The target is a substrate binding domain-containing protein from Roseobacteraceae.

Target sequence: MRGRITNPDLRLTLSMDDRVVDMVEGGFDVSIRIRAAMPDSALVARKIGTMRQRIFASPAYLEDAGMPQSPEDIAGHKIVGFLLADHLTSWTLTGPSGAKTIPLDPPLRVGNSLVLRDLLIAGQGIGTLPDFVSNPAEAQGDLVRVLPDWELPAPEIFAVTASRLGMDAKVTAFLDHLRAALRP

Starting binder sequence: MDLFDEDYEIEIFYDDEDGTIVVEVKKKGKVVLSLSLDEDISSESLAKIIVALMTAIIYKNYNFKFRS

Co-folded model of the target and the binder:
Amino acid sequence: MRGRITNPDLRLTLSMDDRVVDMVEGGFDVSIRIRAAMPDSALVARKIGTMRQRIFASPAYLEDAGMPQSPEDIAGHKIVGFLLADHLTSWTLTGPSGAKTIPLDPPLRVGNSLVLRDLLIAGQGIGTLPDFVSNPAEAQGDLVRVLPDWELPAPEIFAVTASRLGMDAKVTAFLDHLRAALRP
Amino acid sequence: MDLFDEDYEIEIFYDDEDGTIVVEVKKKGKVVLSLSLDEDISSESLAKIIVALMTAIIYKNYNFKFRS
């Protein structure tokens, strides 16, 4: 089942045309699956990486507010969170003393990881970012890891592929770019 | 973790009638987003789109809304 979307701004228009869309047998077909583990399946799945996210703040924020030393210290900090409909945000962290879940009620919420990154750089608090968003800012010293001994869940990313003649190079290049983006 | 309670898949198809690459996000087998992309899209740009979709899924940071 599938529709056509003619505009990247899906929020304003969602057009799901009922039409027959044929997959050419042996044609290009890639399925990207996000799992803790791949279930038993008739299809061969290949792990292509892990989607890690980490906790960050700017040096300036931490100089003023102090570096959290444990998950419990997060309660005393400003949190920049993602926009969620009608639900509390929480972090489940795994570290030296086991797993801890920190309920959060962030006063500042944004719907975009790039905006969240820029707010953290501006010293607005502590938040989480995926590696591909945070790596350049961390390398430049604009963001610093918070609670570096504690890990958020890091789902594994699997690809199921079918290839056809004339498309194999594009699929291979795509998967190579995707693998590079998922590297820490 | 909330992510593992939801089975999301991102499927990528070539639609030879339209000359497009179609990207579908499915939740428990149901399409919740479908994008039609120019077949000339580079593999690098396609990978960036997929990473952005994965990020939105993992962070619950997506706004799939109907027209207001």

All structures and binding effects described here were predicted by computation, and none is an experimental finding.

The first mutant carried L3Q, which rendered the binder more potent at binding the target in the prediction. Leu3 lay in a loop near the binder's N-terminus and had no consistent contact with the target. Gln3 only grazed the target's Trp91, Thr92 and Leu152, and the binder settled into a shifted pose. A polar amide may suit an exposed loop better than leucine, but such light contacts explained little of the gain. This mutant became the template, the design against which the next was compared.

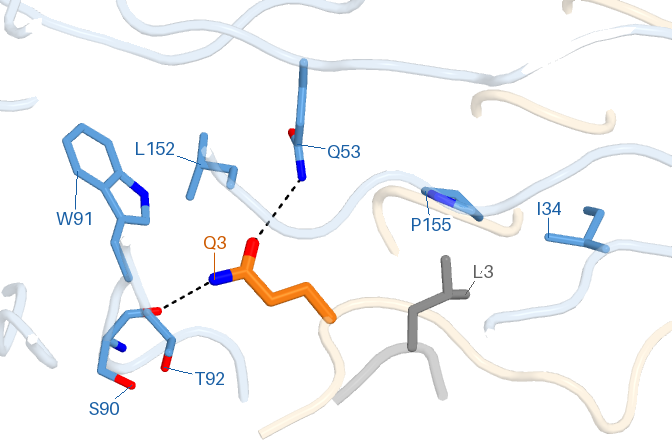
L3Q near the target's Trp91, Thr92 and Leu152, with the old side chain in gray, the new one in orange and target residues in blue. Only one of the repeated predictions is pictured each time, with dashes for its possible hydrogen bonds; some don't hold up in repeat predictions, and the text doesn't count them.

A47Q seemed to diminish predicted affinity sharply. Ala47, on the binder's helix, had rested against Phe174, His177 and Leu178 of a target helix. With glutamine there, the model could no longer place the binder reliably. Where two helices meet closely, a methyl group can fill all the available room, so the longer, polar side chain probably could neither fit nor satisfy its hydrogen-bonding groups. The template was kept.

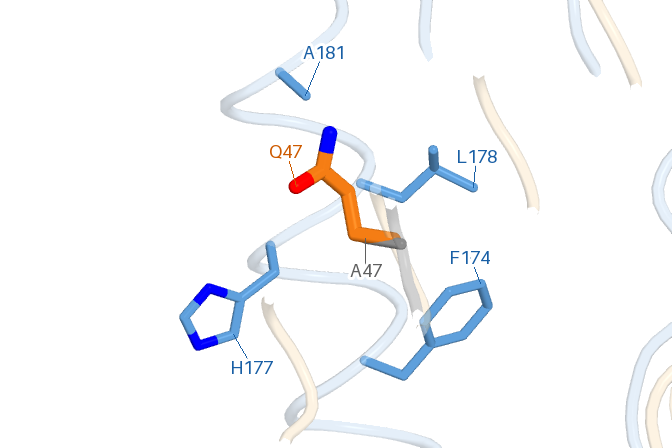
A47Q with the target's Phe174, His177, Leu178 and Ala181.

On the next prediction, V22A with Y59P made binding much weaker, leaving no trustworthy pose. Val22, in the binder's second strand, had made no lasting target contact. Tyr59, in its helix, had hydrogen-bonded to the target's Gln53 and lain against Gln53, Phe82 and Pro130. Proline removes both the ring and the hydroxyl, and it lacks the backbone NH that a helix needs after its first turn. That made Y59P the likelier cause, although V22A might also have loosened the binder's own fold. Neither was retained.

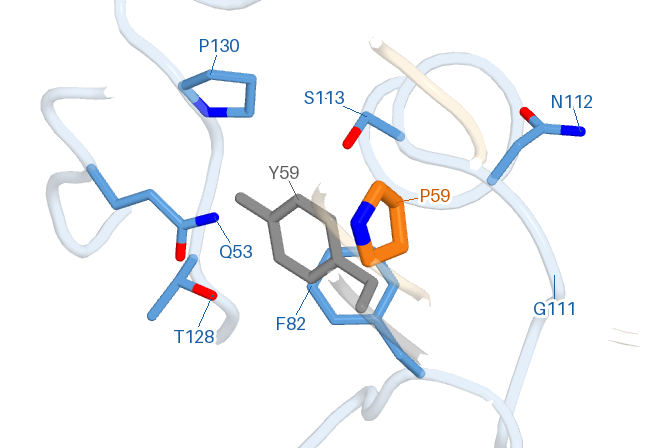
Y59P with the target's Gln53, Phe82, Thr128 and Pro130.

Adding E17R and V31M to the binder made no real difference to expected binding. Binder position 17 lay in a loop and position 31 in the third strand, and neither held a contact with the target before or after. The pose moved, and the binder's Phe4 picked up the target's Pro153, without evident benefit. Even a charge reversal can pass unnoticed when the side chain has no partner. The template stayed as it was.

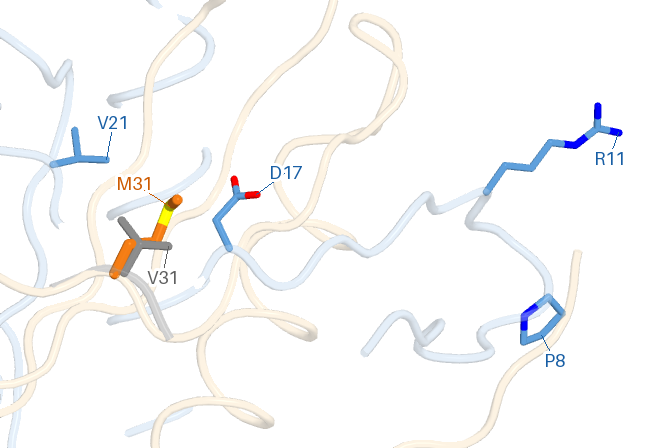
V31M with the target's Pro8, Arg11, Asp17 and Val21.

Applied to the template, I12M with M54W strongly disfavored predicted binding. Ile12, in the binder's first strand, had formed backbone hydrogen bonds with the target's Asp29 and Val30 while its side chain met Val30 and Phe174. The binder's helical Met54 had nestled among the target's Ile32, Ile34 and Ile157. The mutant gave no dependable complex and was discarded. Both new residues were hydrophobic, which suggested a problem of shape. Methionine lacks the β-branching that favors a strand, and a rigid indole may not fit where a flexible methionine did. Their separate effects remained unknown.

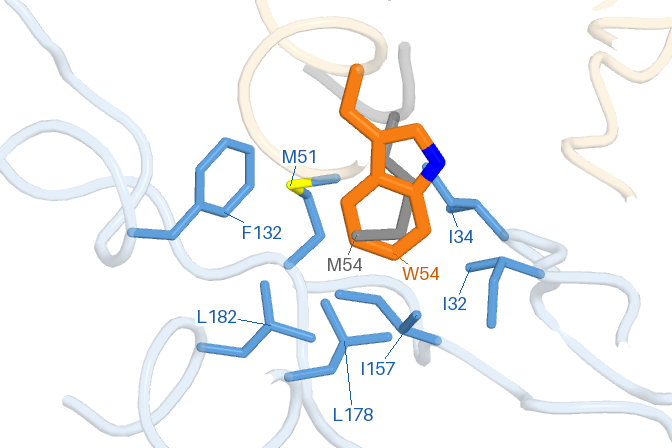
M54W with the target's Ile32, Ile34, Met51 and Ile157.

I judged E39V with R67T neutral for predicted binding. In a binder loop, Glu39 had only brushed the target's Lys170, whereas Val39 hydrogen-bonded to it through the backbone. Position 67, in the binder's tail, stayed clear of the target. The pose shifted, and the backbone of the binder's Tyr8 gained a hydrogen bond to the target's Arg35. New hydrogen bonds need not bring a net gain, since they generally replace bonds to water. The pair was not carried forward.

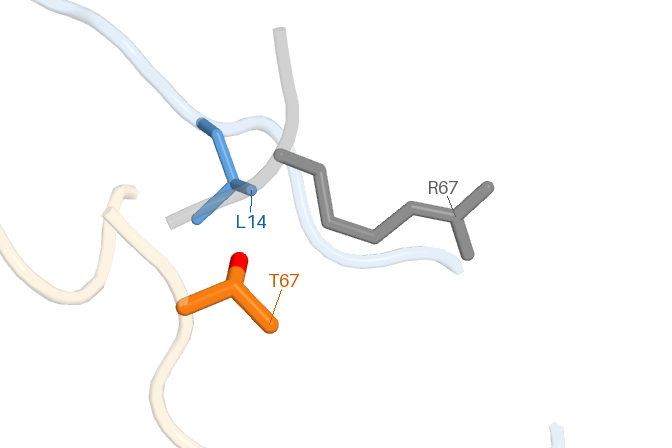
R67T and the target's Leu14, with the old binder laid onto the new pose.

V31T with V51L rendered the binder more potent in the model. Binder position 31 again made no stable target contact. On the binder's helix, Val51 had reached only the target's Phe132, but Leu51 extended to Leu178 and Ala181 as well. As the pose adjusted, the binder's Met54 also met the target's Met51. Leucine is longer than valine and better suited to a helix, so fuller coverage of this nonpolar patch was a plausible explanation, though V51L was never tested alone. Both substitutions entered the template.

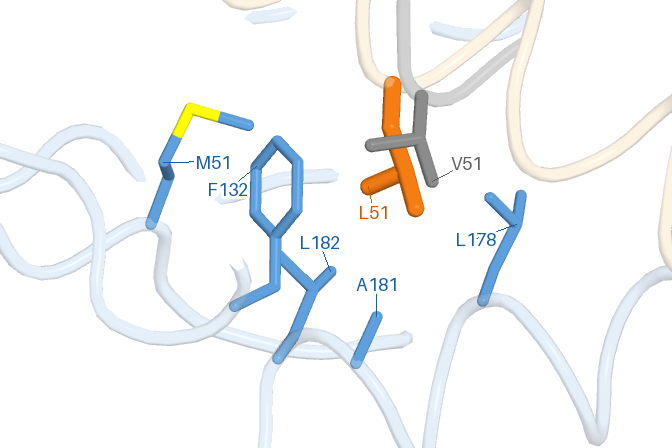
V51L with the target's Phe132, Leu178 and Ala181.

S43P with F64Q seemed to enhance modelled affinity. Ser43, at the start of the binder's helix, had hydrogen-bonded to the backbone of the target's Lys170 and touched Ala173 and Phe174. Pro43 gave up that bond and lay against all of these residues. Proline is well tolerated in a helix's first turn, where it can stiffen the backbone and offer a compact nonpolar surface. Position 64, farther along the helix, engaged the target as neither phenylalanine nor glutamine. The pose changed, and the binder's Phe4, Glu11 and Met54 lost contact with the target's Ala36, Ser31 and Met51, respectively. Neither substitution could be credited alone, and both were carried forward.

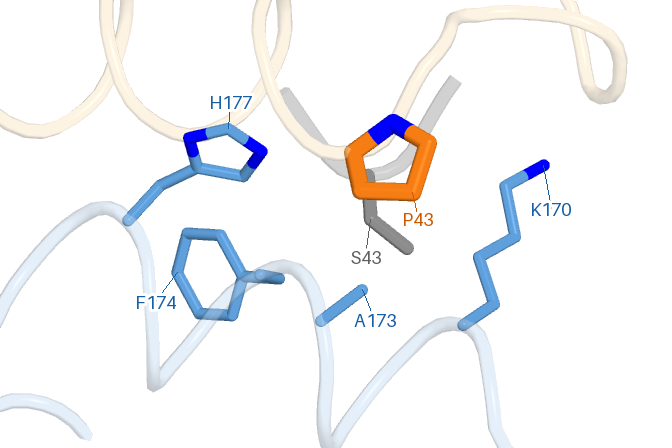
S43P with the target's Lys170, Ala173, Phe174 and His177.

On this model, Y8F with N63F left binding about the same. In the binder's first strand, Phe8 preserved the backbone pairing that Tyr8 had made with the target's Ile34, but lost the backbone hydrogen bond to Arg35. In the binder's helix, Asn63 had scarcely reached the target's Ser90, whereas Phe63 lay against Gln53, Leu152 and Pro153. A gain and a loss may have cancelled, or both may have mattered little. The template was unchanged.

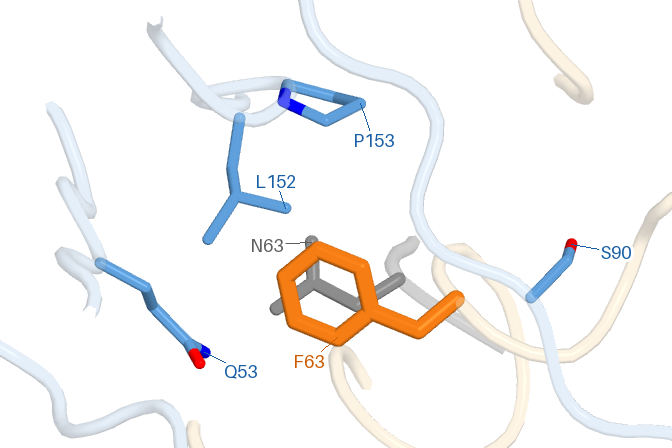
N63F with the target's Gln53, Ser90, Leu152 and Pro153.

Adding I12K and L51K to the binder made expected binding far weaker, and no credible pose emerged. The binder's Ile12 had paired with the backbone of the target's Asp29 and Val30 and contacted Phe174, while Leu51 had covered the target's Phe132, Leu178 and Ala181. Each lysine brought a charge to a nonpolar surface, where shedding its water would presumably have been costly. Either could have been responsible, and both were dropped.

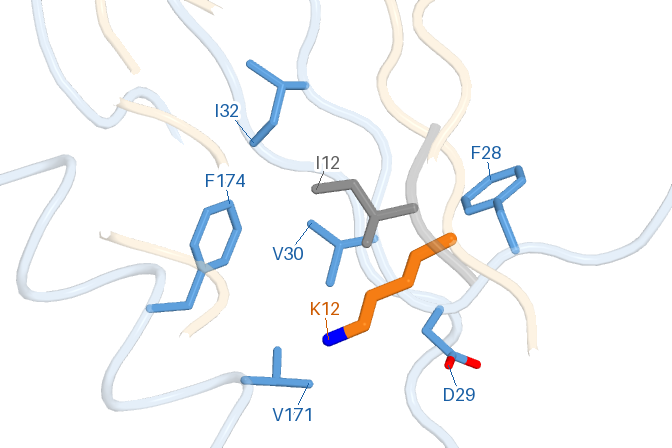
I12K with the target's Asp29, Val30 and Phe174, the mutant being laid onto the earlier design's pose.

Applied to the template, K60R was roughly neutral for computed binding. Lys60, in the binder's helix, had hydrogen-bonded to the backbone of the target's Met16 and leaned on Met16 and Leu84. Arg60 merely skimmed Leu84 and His87. In the altered pose, the binder's Ile58 gained the target's Ile34, while Ile12 lost its backbone bond to Asp29. The lysine's particular contacts thus appeared dispensable, at least with the charge conserved. Lys60 remained in the template.

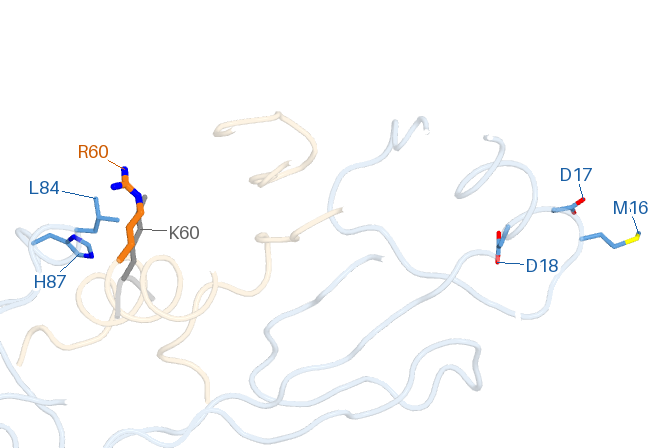
K60R with the target's Met16, Leu84 and His87.

I counted L51R a loser for predicted binding. The binder's Arg51 still touched the target's Phe132 and Ala181, exchanged Leu178 for Leu182, and hydrogen-bonded to the backbone of Ala181. The pose shifted, bringing the binder's Met54 onto the target's Leu178 and Leu182, and Tyr59 onto Pro130. These additions apparently did not repay the cost of placing a charged group on a hydrophobic patch. This single substitution agreed with the earlier leucine and lysine mutants in pointing to a nonpolar preference here. Leu51 was kept.

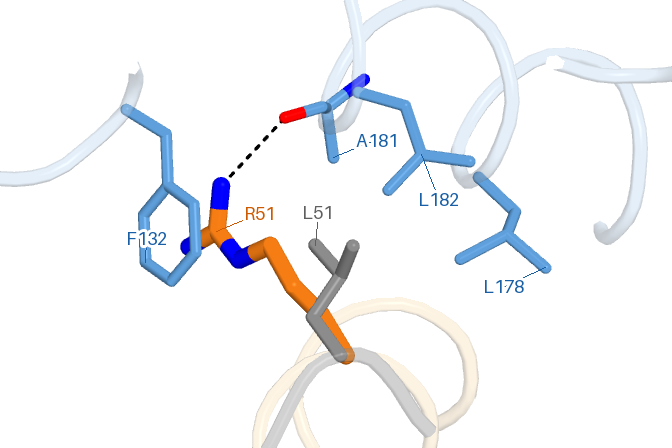
L51R with the target's Phe132, Leu178, Ala181 and Leu182.

N63S rendered the binder neither more nor less potent in the prediction. The binder's Asn63 had only glanced off the target's Ser90, and Ser63 was just as loosely associated with Leu84, Asp86 and Leu88. The pose moved, and the binder's Phe66 reached the target's Thr89. With the phenylalanine mutant also neutral, position 63 looked like a permissive site at the rim of the interface. The template was retained.

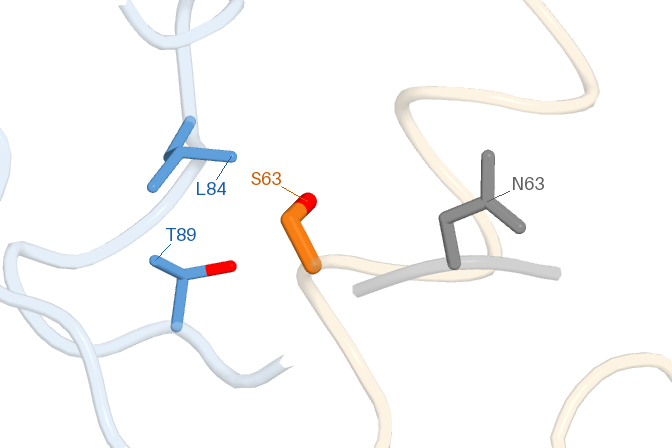
N63S with the target's Leu84 and Thr89, the old binder being laid onto the new pose.

K27N with P43Y seemed to diminish computed affinity. Lys27, in the binder's second strand, had formed a salt bridge with the target's Asp18, which the neutral Asn27 did not replace. Tyr43 met the same target residues as Pro43, namely Lys170, Ala173 and Phe174, so its bulk reached nothing new. In the shifted pose, the binder's Glu39 lost its backbone bond to Lys170, and Tyr59 no longer rested on the target's Gln53. The missing charge, a crowded helix start, or both could have been at fault. Neither substitution was adopted.

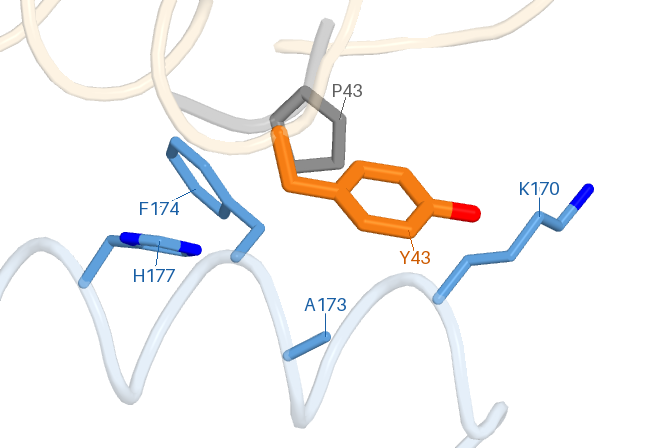
P43Y with the target's Lys170, Ala173, Phe174 and His177.

On the next prediction, L35R with S36V made binding stronger. Both lay in the binder's third strand. Leu35 had rested on the target's Leu12, whereas the binder's new Arg35 only brushed Arg11. Position 36 traded a faint contact with the target's Leu10 for one with Val20. These local changes did not explain the gain. The pose shifted, however, so that the binder's Phe13 met the target's Gly27 and Tyr14 met Asp29 and Val171, although Glu39 lost its backbone bond to Lys170. The pair may have helped indirectly, by reseating the sheet or through valine's preference for strands. Both joined the template.

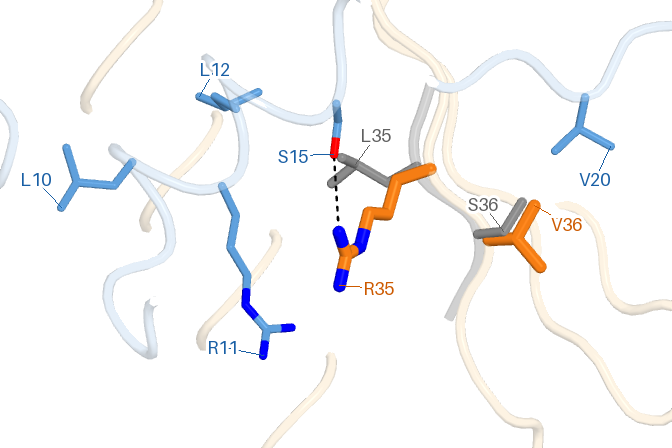
L35R and S36V with the target's Leu10, Arg11, Leu12 and Val20.

Adding L46Y and Y62T to the binder made expected binding weaker. Both sat in the binder's helix. Tyr46 contacted the target's Phe174 as Leu46 had, while Thr62 replaced the contact of Tyr62 on the target's Pro153 with a hydrogen bond to Gln53. As the pose moved, the binder's Met54 and Phe66 gained the target's Leu182 and Pro103. However, its Leu33, Ala47 and Ile50 lost the target's Leu12, Leu178 and Ile32, respectively. The larger residue at 46 may have pried the hydrophobic surfaces apart, though losing the ring at 62 could also have contributed. The template was kept.

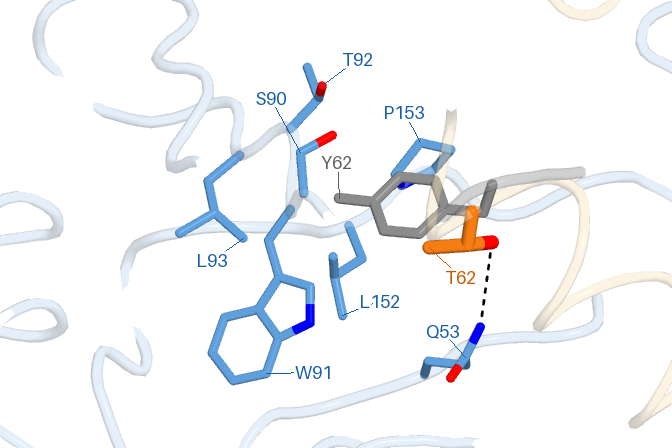
Y62T with the target's Gln53, Leu152 and Pro153.

The best design overall was the template carrying L3Q, V31T, L35R, S36V, S43P, V51L and F64Q. Its predicted binding was far better than that of the starting design, and its interface was modelled with confidence.

Final binder sequence: MDQFDEDYEIEIFYDDEDGTIVVEVKKKGKTVLSRVLDEDISPESLAKIILALMTAIIYKNYNQKFRS

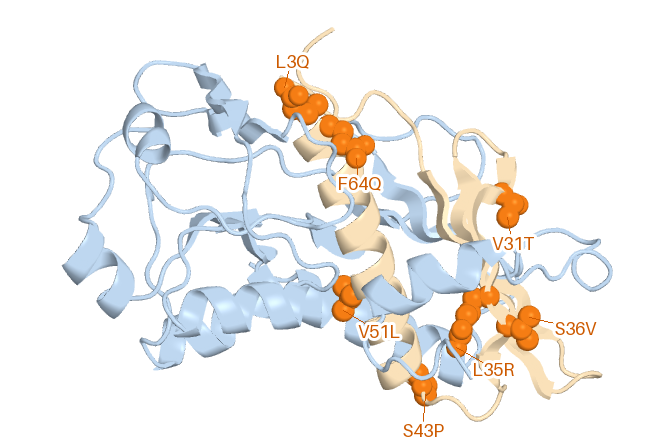
The whole final complex, with the target in pale blue, the binder in pale orange and side chains that differ from the start as orange spheres.

Taken together, the predictions favored a binder that paired a strand with the target's backbone and laid a helix across the neighboring hydrophobic surface. Binder residues 8, 10 and 12 hydrogen-bonded along the target's Asp29 to Ile34. Beside these bonds, the acidic Glu9 formed salt bridges with the target's Arg33 and Arg35, Ile12 covered Val30 and Phe174, and the aromatic Phe13 and Tyr14 extended the contact.

On the binder's helix, the favored residues were a compact proline at 43, leucine at 46 and a small alanine at 47, all facing the target's Phe174. Leucine at 51 suited the target's Phe132, Leu178 and Ala181. The best design also kept Ile50 against the target's Ile32, a flexible Met54 against Ile34 and Ile157, and Tyr59 against Gln53 and Phe82. Positions 17, 31, 63 and 67 appeared more forgiving.

The predictions argued most directly against a longer polar side chain at binder position 47 and a positive charge at 51. Paired substitutions also cautioned against replacing Ile12, putting bulky aromatics at 43, 46 or 54, introducing proline at 59, or giving up Lys27 or Tyr62. Throughout, the modelled target favored a well-fitted nonpolar side chain in the core over an extra hydrogen bond.